The starting design is a minibinder of two helices, set against a helical surface of a bacterial HTH arsR-type domain-containing protein.

Target sequence: MSDSCENLDTYSPLTVTISDTEKRAKIFAALGDPTRLRMIEMLAQQKEMSGSEVASQAGISLALFCHHSKILAEAGLINIRKDGQTKYNSINWNILKECFQRLMQSDLKKQ

Starting design: SEEKKAALREILKIFMSAKEILKAILKALEKSGKDGEENMKVLREHLKEVEEQIKELREFLSS

Predicted complex (target, then binder):
Amino acid sequence: MSDSCENLDTYSPLTVTISDTEKRAKIFAALGDPTRLRMIEMLAQQKEMSGSEVASQAGISLALFCHHSKILAEAGLINIRKDGQTKYNSINWNILKECFQRLMQSDLKKQ
Amino acid sequence: SEEKKAALREILKIFMSAKEILKAILKALEKSGKDGEENMKVLREHLKEVEEQIKELREFLSS
């Protein structure tokens, strides 16, 4: 089961009261790693990729892929679609676009 | 006002990181061709806005 990441079952949109600042910090921390950014770049070029495809093209082990994909999924940045024993990763474009929009709308300018 | 400038330098780092991420994603989308044209349009606007914010922050920090 080369693409199995047992800790990546179903993720729902957050319904908790986590502050907007904490959510944004989690998203930017997830994107601030060179390997995770490369994974996002690959997924931007291809609609979906299996975990083994991502790991192979990124030059990382499947275990390291599972580590990074969990971080991205917990931040809401990727969707995981299960098809049989294979998990397919894709970008959550709405979350990614919203992240930058909210950065522009934040109170950072109010000092 | 050194505390304020230190906080603004950290904010500048966030915008610089956002700029590099946006550039990388846009480059990847351009290579894919027709896929994600709507996403490219939105992200190009975000990049323009981020670049404007970086310019404003740098001007403030240099004053």
């Amino acid at each position: 089961m080369s693409d199995s990441c047992e800790n990546l079952d179903t993720y729902s949109p957050l319904t908790v009261t986590i502050s907007d600042t904490e959510k944004r910090a989690k998203i930017f921390a997830a994107l601030g790693d060179p390997t995770r950014l490369r994974m996002i770049e690959m997924l931007a070029q291809q609609k979906e990729m299996s975990g083994s495809e991502v790991a192979s093209q990124a030059g990382i082990s499947l275990a390291l892929f599972c580590h990074h994909s969990k971080i991205l999924a917990e931040a809401g940045l990727i969707n995981i679609r299960k098809d049989g024993q294979t998990k397919y990763n894709s970008i959550n474009w709405n979350i990614l676009k919203e992240c930058f929009q909210r950065l522009m709308q934040s109170d950072l300018k109010k000092q | 006002s050194e505390e304020k400038k230190a906080a603004l330098r950290e904010i500048l780092k966030i915008f610089m990181s956002a700029k590099e991420i946006l550039k990388a994603i846009l480059k990847a989308l351009e290579k894919s061709g027709k896929d994600g044209e709507e996403n490219m349009k939105v992200l190009r606007e975000h990049l323009k806005e981020v670049e404007e914010q970086i310019k404003e922050l740098r001007e403030f920090l240099s004053s």

The binder's first helix lays F15, A18, I21, L22, I25 and L29 along a largely hydrophobic stretch of the target that includes L31, L37, I40, W93, L96, F100 and L103. Its second helix runs beside target W93, K97, F100 and M104, with binder N39 and H46 hydrogen-bonding to K97. All structures and binding effects here are model predictions, and experiments might show otherwise.

Each trial edits the best design so far, called the parent sequence. Edited positions always belong to the binder.

## Trial 1: A24W, E49L

A24W enlarges an alanine resting against target E41, and E49L removes the charge from a side chain lying on target M104. The pair is a large predicted loss for binding. No reliable bound arrangement emerges. Tryptophan may be too bulky beside E41, though either edit could be responsible.

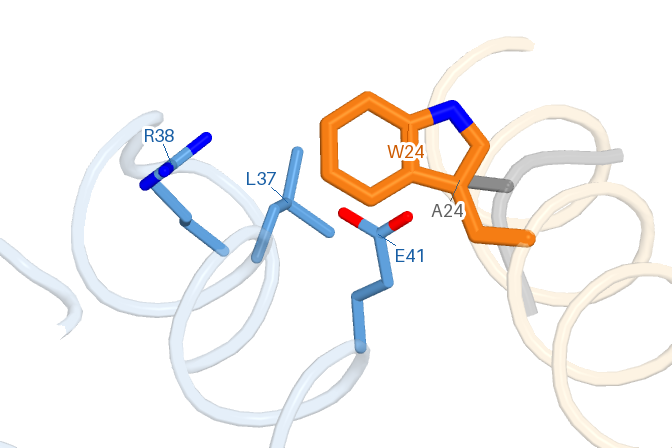
A24W is shown near target L37, R38 and E41, with the old side chain gray, the new one orange and target residues blue. These views use one predicted model apiece and draw its polar contacts as dashes; a bond that most other predictions lack is treated as absent in the text.

## Trial 2: N39L, E49Y

N39L replaces an asparagine that touches target W93 and hydrogen-bonds to K97, while E49Y puts a ring by target M104. Predicted affinity decreases sharply relative to the parent sequence. The variant's placement is uncertain, but leucine cannot make the asparagine's hydrogen bond, which may contribute.

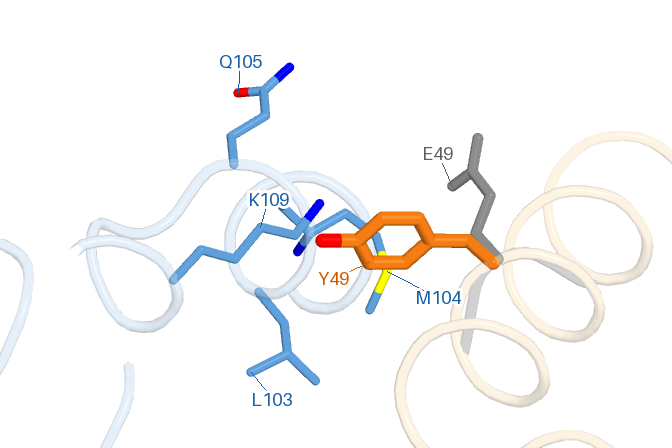
E49Y is overlaid on the earlier design's pose, near target L103, M104, Q105 and K109.

## Trial 3: L43W

L43W enlarges a second-helix leucine that lies against target K97. Once it is made, the modelled interaction is severely undermined. The complex is no longer predicted with confidence, plausibly because this space cannot accommodate an indole ring.

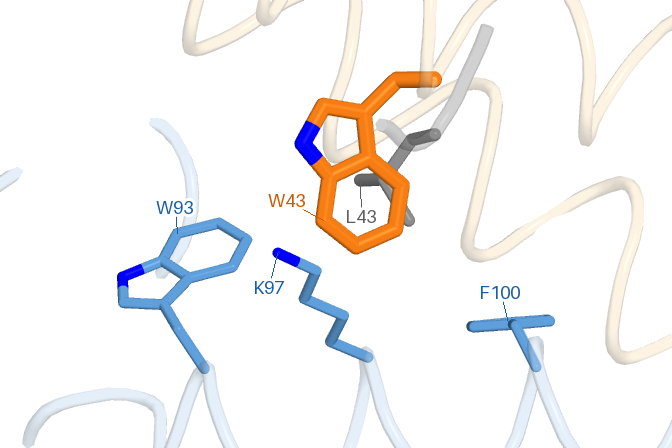
L43W is shown with target W93, K97 and F100.

## Trial 4: A24N

A24N exchanges the methyl group facing target E41 for a polar amide. It is a predicted loss for binding. No dependable pose results. Together with the tryptophan variant, this single edit suggests that the helix approaches the target too closely here for larger side chains.

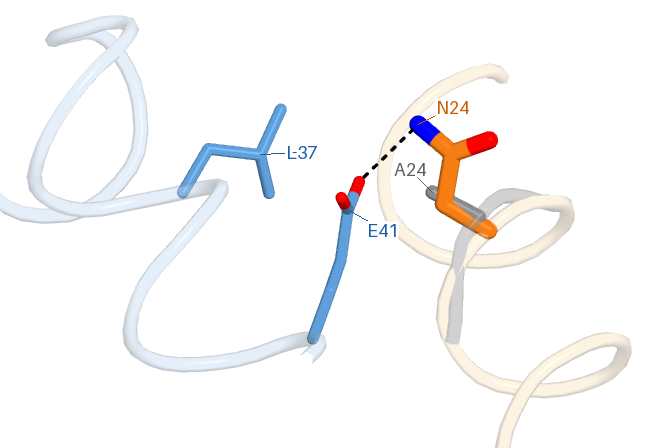
A24N is shown with target L37 and E41.

## Trial 5: A28T, V42D

A28T adds a branch to an alanine contacting target E41 and Q45, and V42D makes the valine on target K97 acidic. Computed affinity decreases against the parent sequence. With the pose unresolved, the cause is open: threonine may crowd the site, and both new residues are relatively poor helix formers.

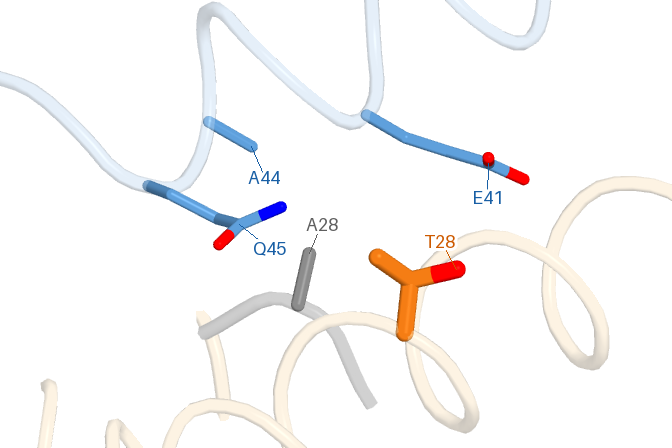
A28T is shown with target E41, A44 and Q45.

## Trial 6: L29W, E49I, Q53D

L29W alters the leucine on target A44 and W93, E49I the contact with target M104, and Q53D a glutamine that only grazes target M104 and K109. With these edits, the predicted interaction is greatly weakened. The binder finds no convincing placement. Crowding beside W93 is one possibility, but the three effects cannot be separated.

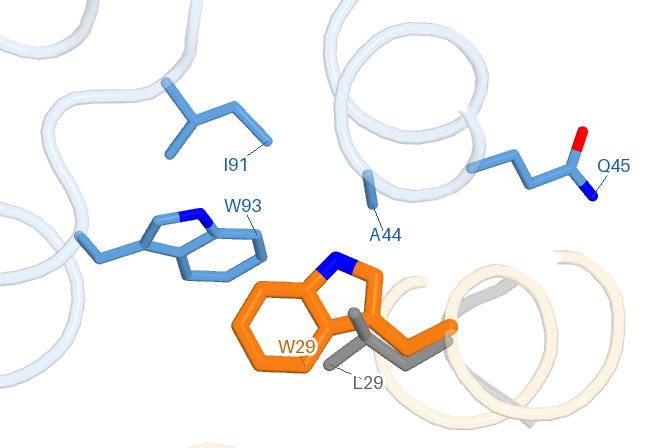
L29W is overlaid on the earlier design's pose, near target A44, Q45, I91 and W93.

## Trial 7: K31T, N39I

K31T shortens a lysine that brushes target Q45, and N39I replaces the asparagine at target W93 and K97. Together they are a major loss for predicted binding. The bound geometry is unclear, although isoleucine, like leucine earlier, has no side-chain hydrogen bond to offer K97.

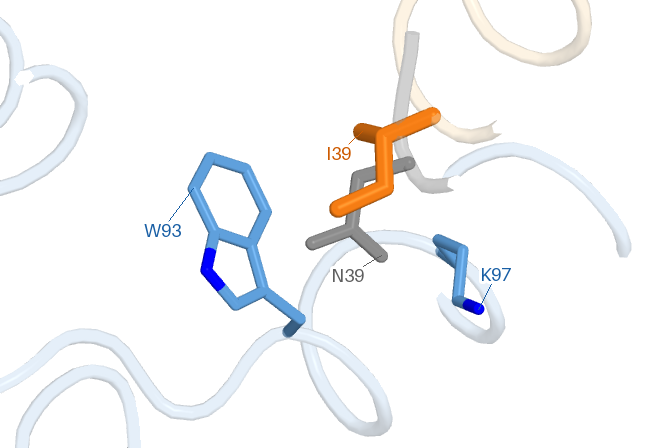
N39I is shown with target W93 and K97.

## Trial 8: F15L, A28L, L29I

F15L removes the ring lying on target L103, M104 and L108. A28L adds bulk at target E41 and Q45, and L29I reshapes the contact with target A44 and W93. Expected affinity falls far below that of the parent sequence. No trustworthy pose remains. All three residues stay hydrophobic, so shape probably matters as well as chemistry.

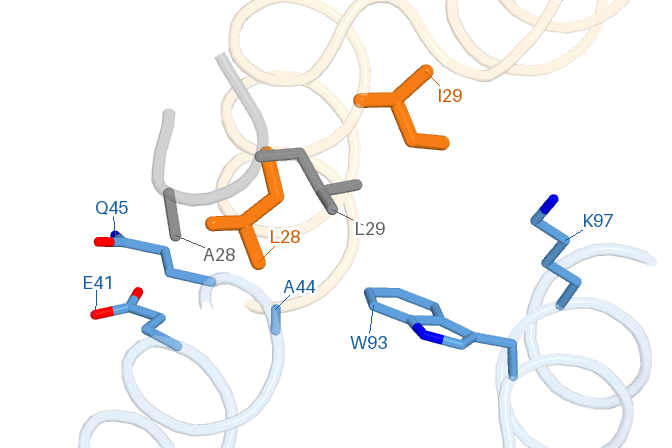
A28L and L29I are shown with target E41, A44, Q45, W93 and K97.

## Trial 9: F15L, A24D, E49F

F15L again trims the contact with target L103, M104 and L108, now with A24D facing target E41 and E49F facing target M104. Once these are made, the computed interaction is badly undermined. The model cannot place the binder reliably. Aspartate would add both size and like charge beside E41, though its share is unknown.

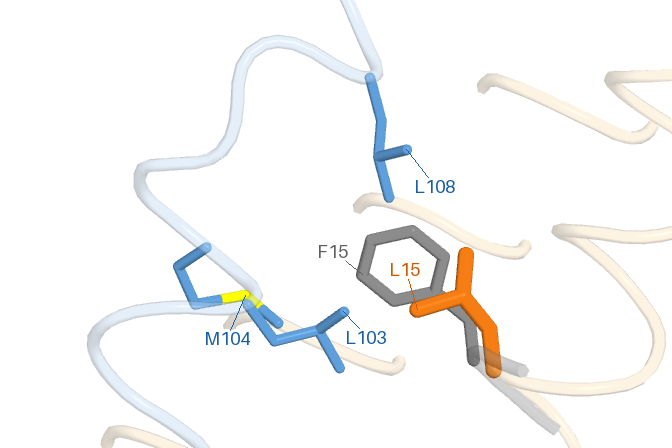
F15L is overlaid on the earlier design's pose, near target L103, M104 and L108.

## Trial 10: F15W, A24N, N39Y

F15W enlarges the ring on target L103, M104 and L108, A24N changes the alanine at target E41, and N39Y replaces the asparagine at target W93 and K97. The combination is a large predicted loss for binding. Its pose is undetermined. A24N alone costs less, so one or both aromatic edits probably add to the penalty.

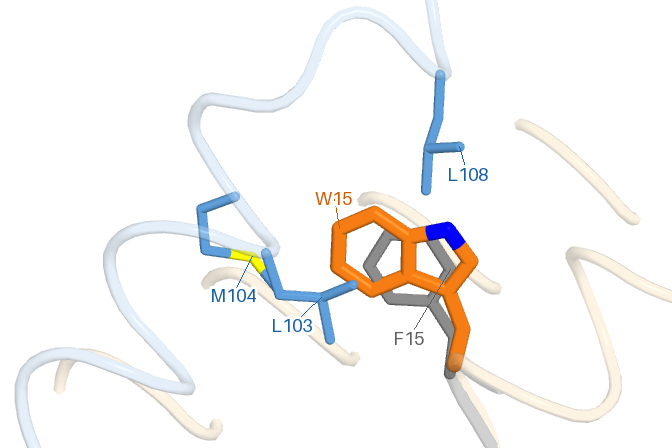
F15W is overlaid on the earlier design's pose, near target L103, M104 and L108.

## Trial 11: I11R

I11R puts a long, positive side chain in place of an isoleucine that scarcely reaches target L108. Predicted affinity increases greatly over the parent sequence. The arginine lies against target D107 and hydrogen-bonds to its backbone. Its reach and charge likely suit this acidic edge of the site, and the edit is carried forward.

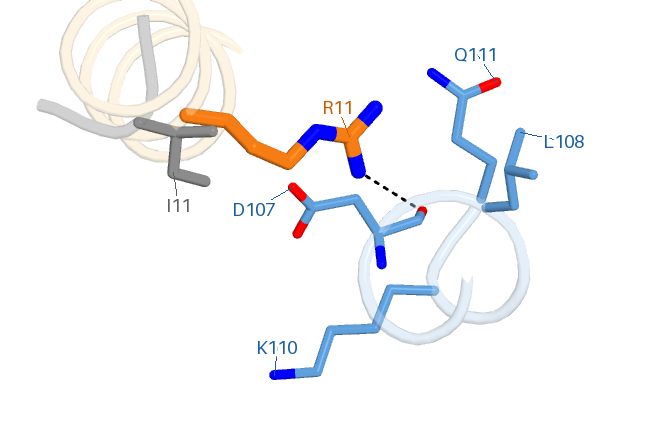
I11R is shown with target D107, L108, K110 and Q111.

## Trial 12: E20H, H46Q

E20H changes a glutamate with no steady target contact. H46Q replaces a histidine that hydrogen-bonds to the backbone of target K97 and touches F100 and Q101. With both made, the modelled interaction is strengthened. Binder H20 grazes target L37, while binder Q46 keeps the hydrogen bond and F100 but leaves Q101. Binder L43 gains contact with target W93, perhaps reflecting a better-seated second helix. Neither edit can be credited alone, and both join the parent sequence.

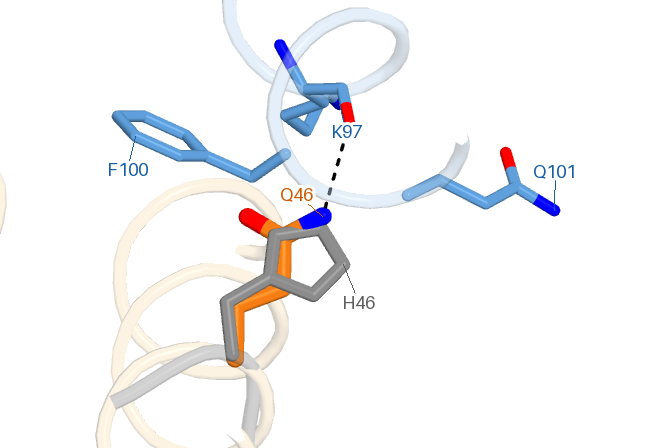
H46Q is shown with target K97, F100 and Q101.

## Trial 13: Q46D

Q46D substitutes a shorter, acidic residue for the glutamine that contacts target F100 and the K97 backbone. It is a loss for predicted binding. Aspartate still touches F100, but the hydrogen bond disappears, as does binder L43's contact with target W93. The position probably needs a donor able to reach the backbone, which histidine and glutamine both supply.

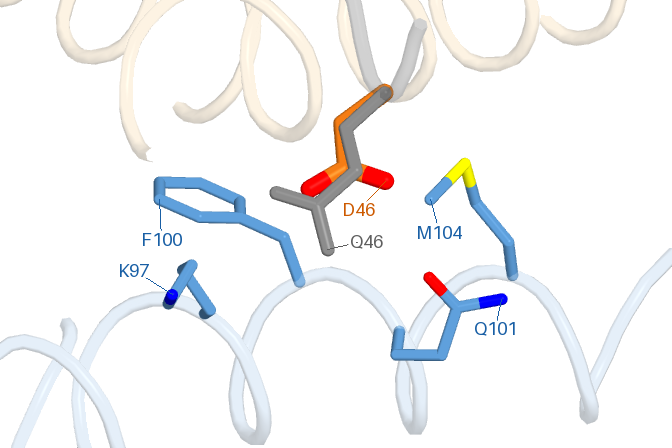
Q46D is shown with target K97, F100, Q101 and M104.

## Trial 14: K4Q, K31D, E49P

K4Q and K31D replace lysines lightly touching target Q111 and Q45, respectively, and E49P alters the residue on target M104. Computed affinity decreases relative to the parent sequence. Proline retains M104, and binder A28 and L43 gain contacts, but binder I14 leaves target L103 and binder Q46 loses its hydrogen bond. Proline may distort the second helix, although it is not tested alone.

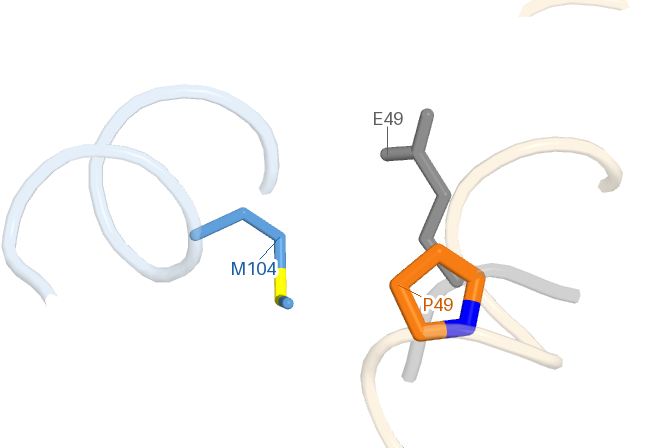
E49P is shown with target M104.

## Trial 15: I14E, S17M, G33N

I14E changes the isoleucine on target L103, S17M lengthens a serine just reaching target F28, and G33N alters a loop residue without steady target contact. After these edits, the predicted interaction is strengthened. Binder E14 forms a salt bridge with target R24 while keeping L103. Binder M17 settles on target F28, which binder A18 no longer touches, and binder N33 stays clear of the target. Binder H20 and L43 also settle against target L37 and F100, respectively. Charge pairing and coverage of the F28 ring may both contribute, and all three edits are kept.

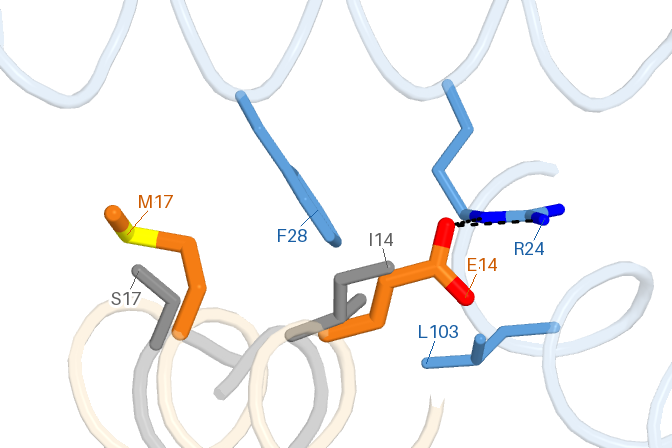
I14E and S17M are shown with target R24, F28 and L103.

## Trial 16: L43F, Q46I, E49W

L43F enlarges the leucine on target W93 and F100, Q46I replaces the glutamine at target K97 and F100, and E49W adds bulk at target M104. The set is a predicted loss for binding. Binder F43 touches target W93, L96 and K97, and binder W49 spreads over target L103, M104 and D107. However, binder I46 lacks the backbone hydrogen bond, and binder I25 loses target I40. The added hydrophobic contact apparently fails to compensate.

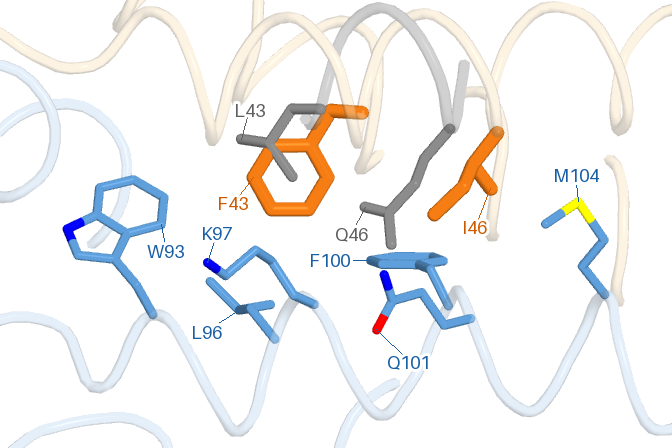
L43F and Q46I are shown with target W93, L96, K97, F100, Q101 and M104.

## The resulting design

The best design comes from trial 15 and carries I11R, I14E, S17M, E20H, G33N and H46Q. It is predicted to bind far better than the start, with a confidently modelled interface.

Final design: SEEKKAALRERLKEFMMAKHILKAILKALEKSNKDGEENMKVLREQLKEVEEQIKELREFLSS

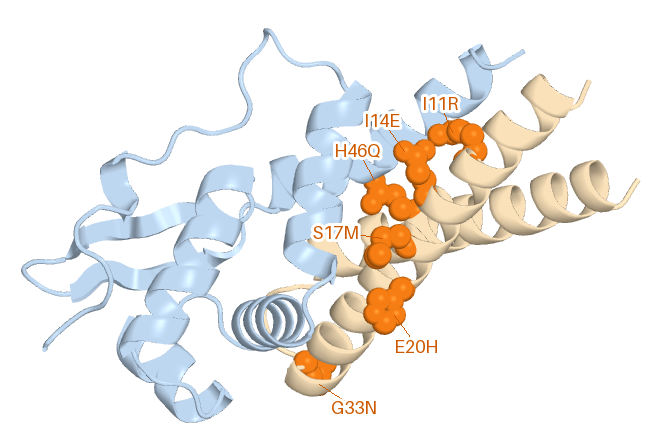
The whole final complex is shown with the target pale blue, the binder pale orange and the side chains that differ from the start as orange spheres.

## What the target wants

The predictions favor a hydrophobic core of binder F15, A18, I21, L22, I25, L29 and L43, covering the target from W93 to M104 and across to L31 and I40. At its edge, they favor arginine at binder position 11, which in the final model forms a salt bridge with target D107 and hydrogen-bonds to the L103 backbone, despite lying near the like-charged R24. Glutamate at 14 for target R24 and methionine at 17 for target F28 are favored as part of a group.

The predictions also favor keeping alanine at binder position 24, and probably 28, and hydrogen-bonding residues at 39 and 46 for target K97. They argue against aromatic bulk at 43 and aspartate at 46. Every variant that changes binder F15, L29, N39 or E49 also fares worse, but always alongside other edits, so those cautions are less certain.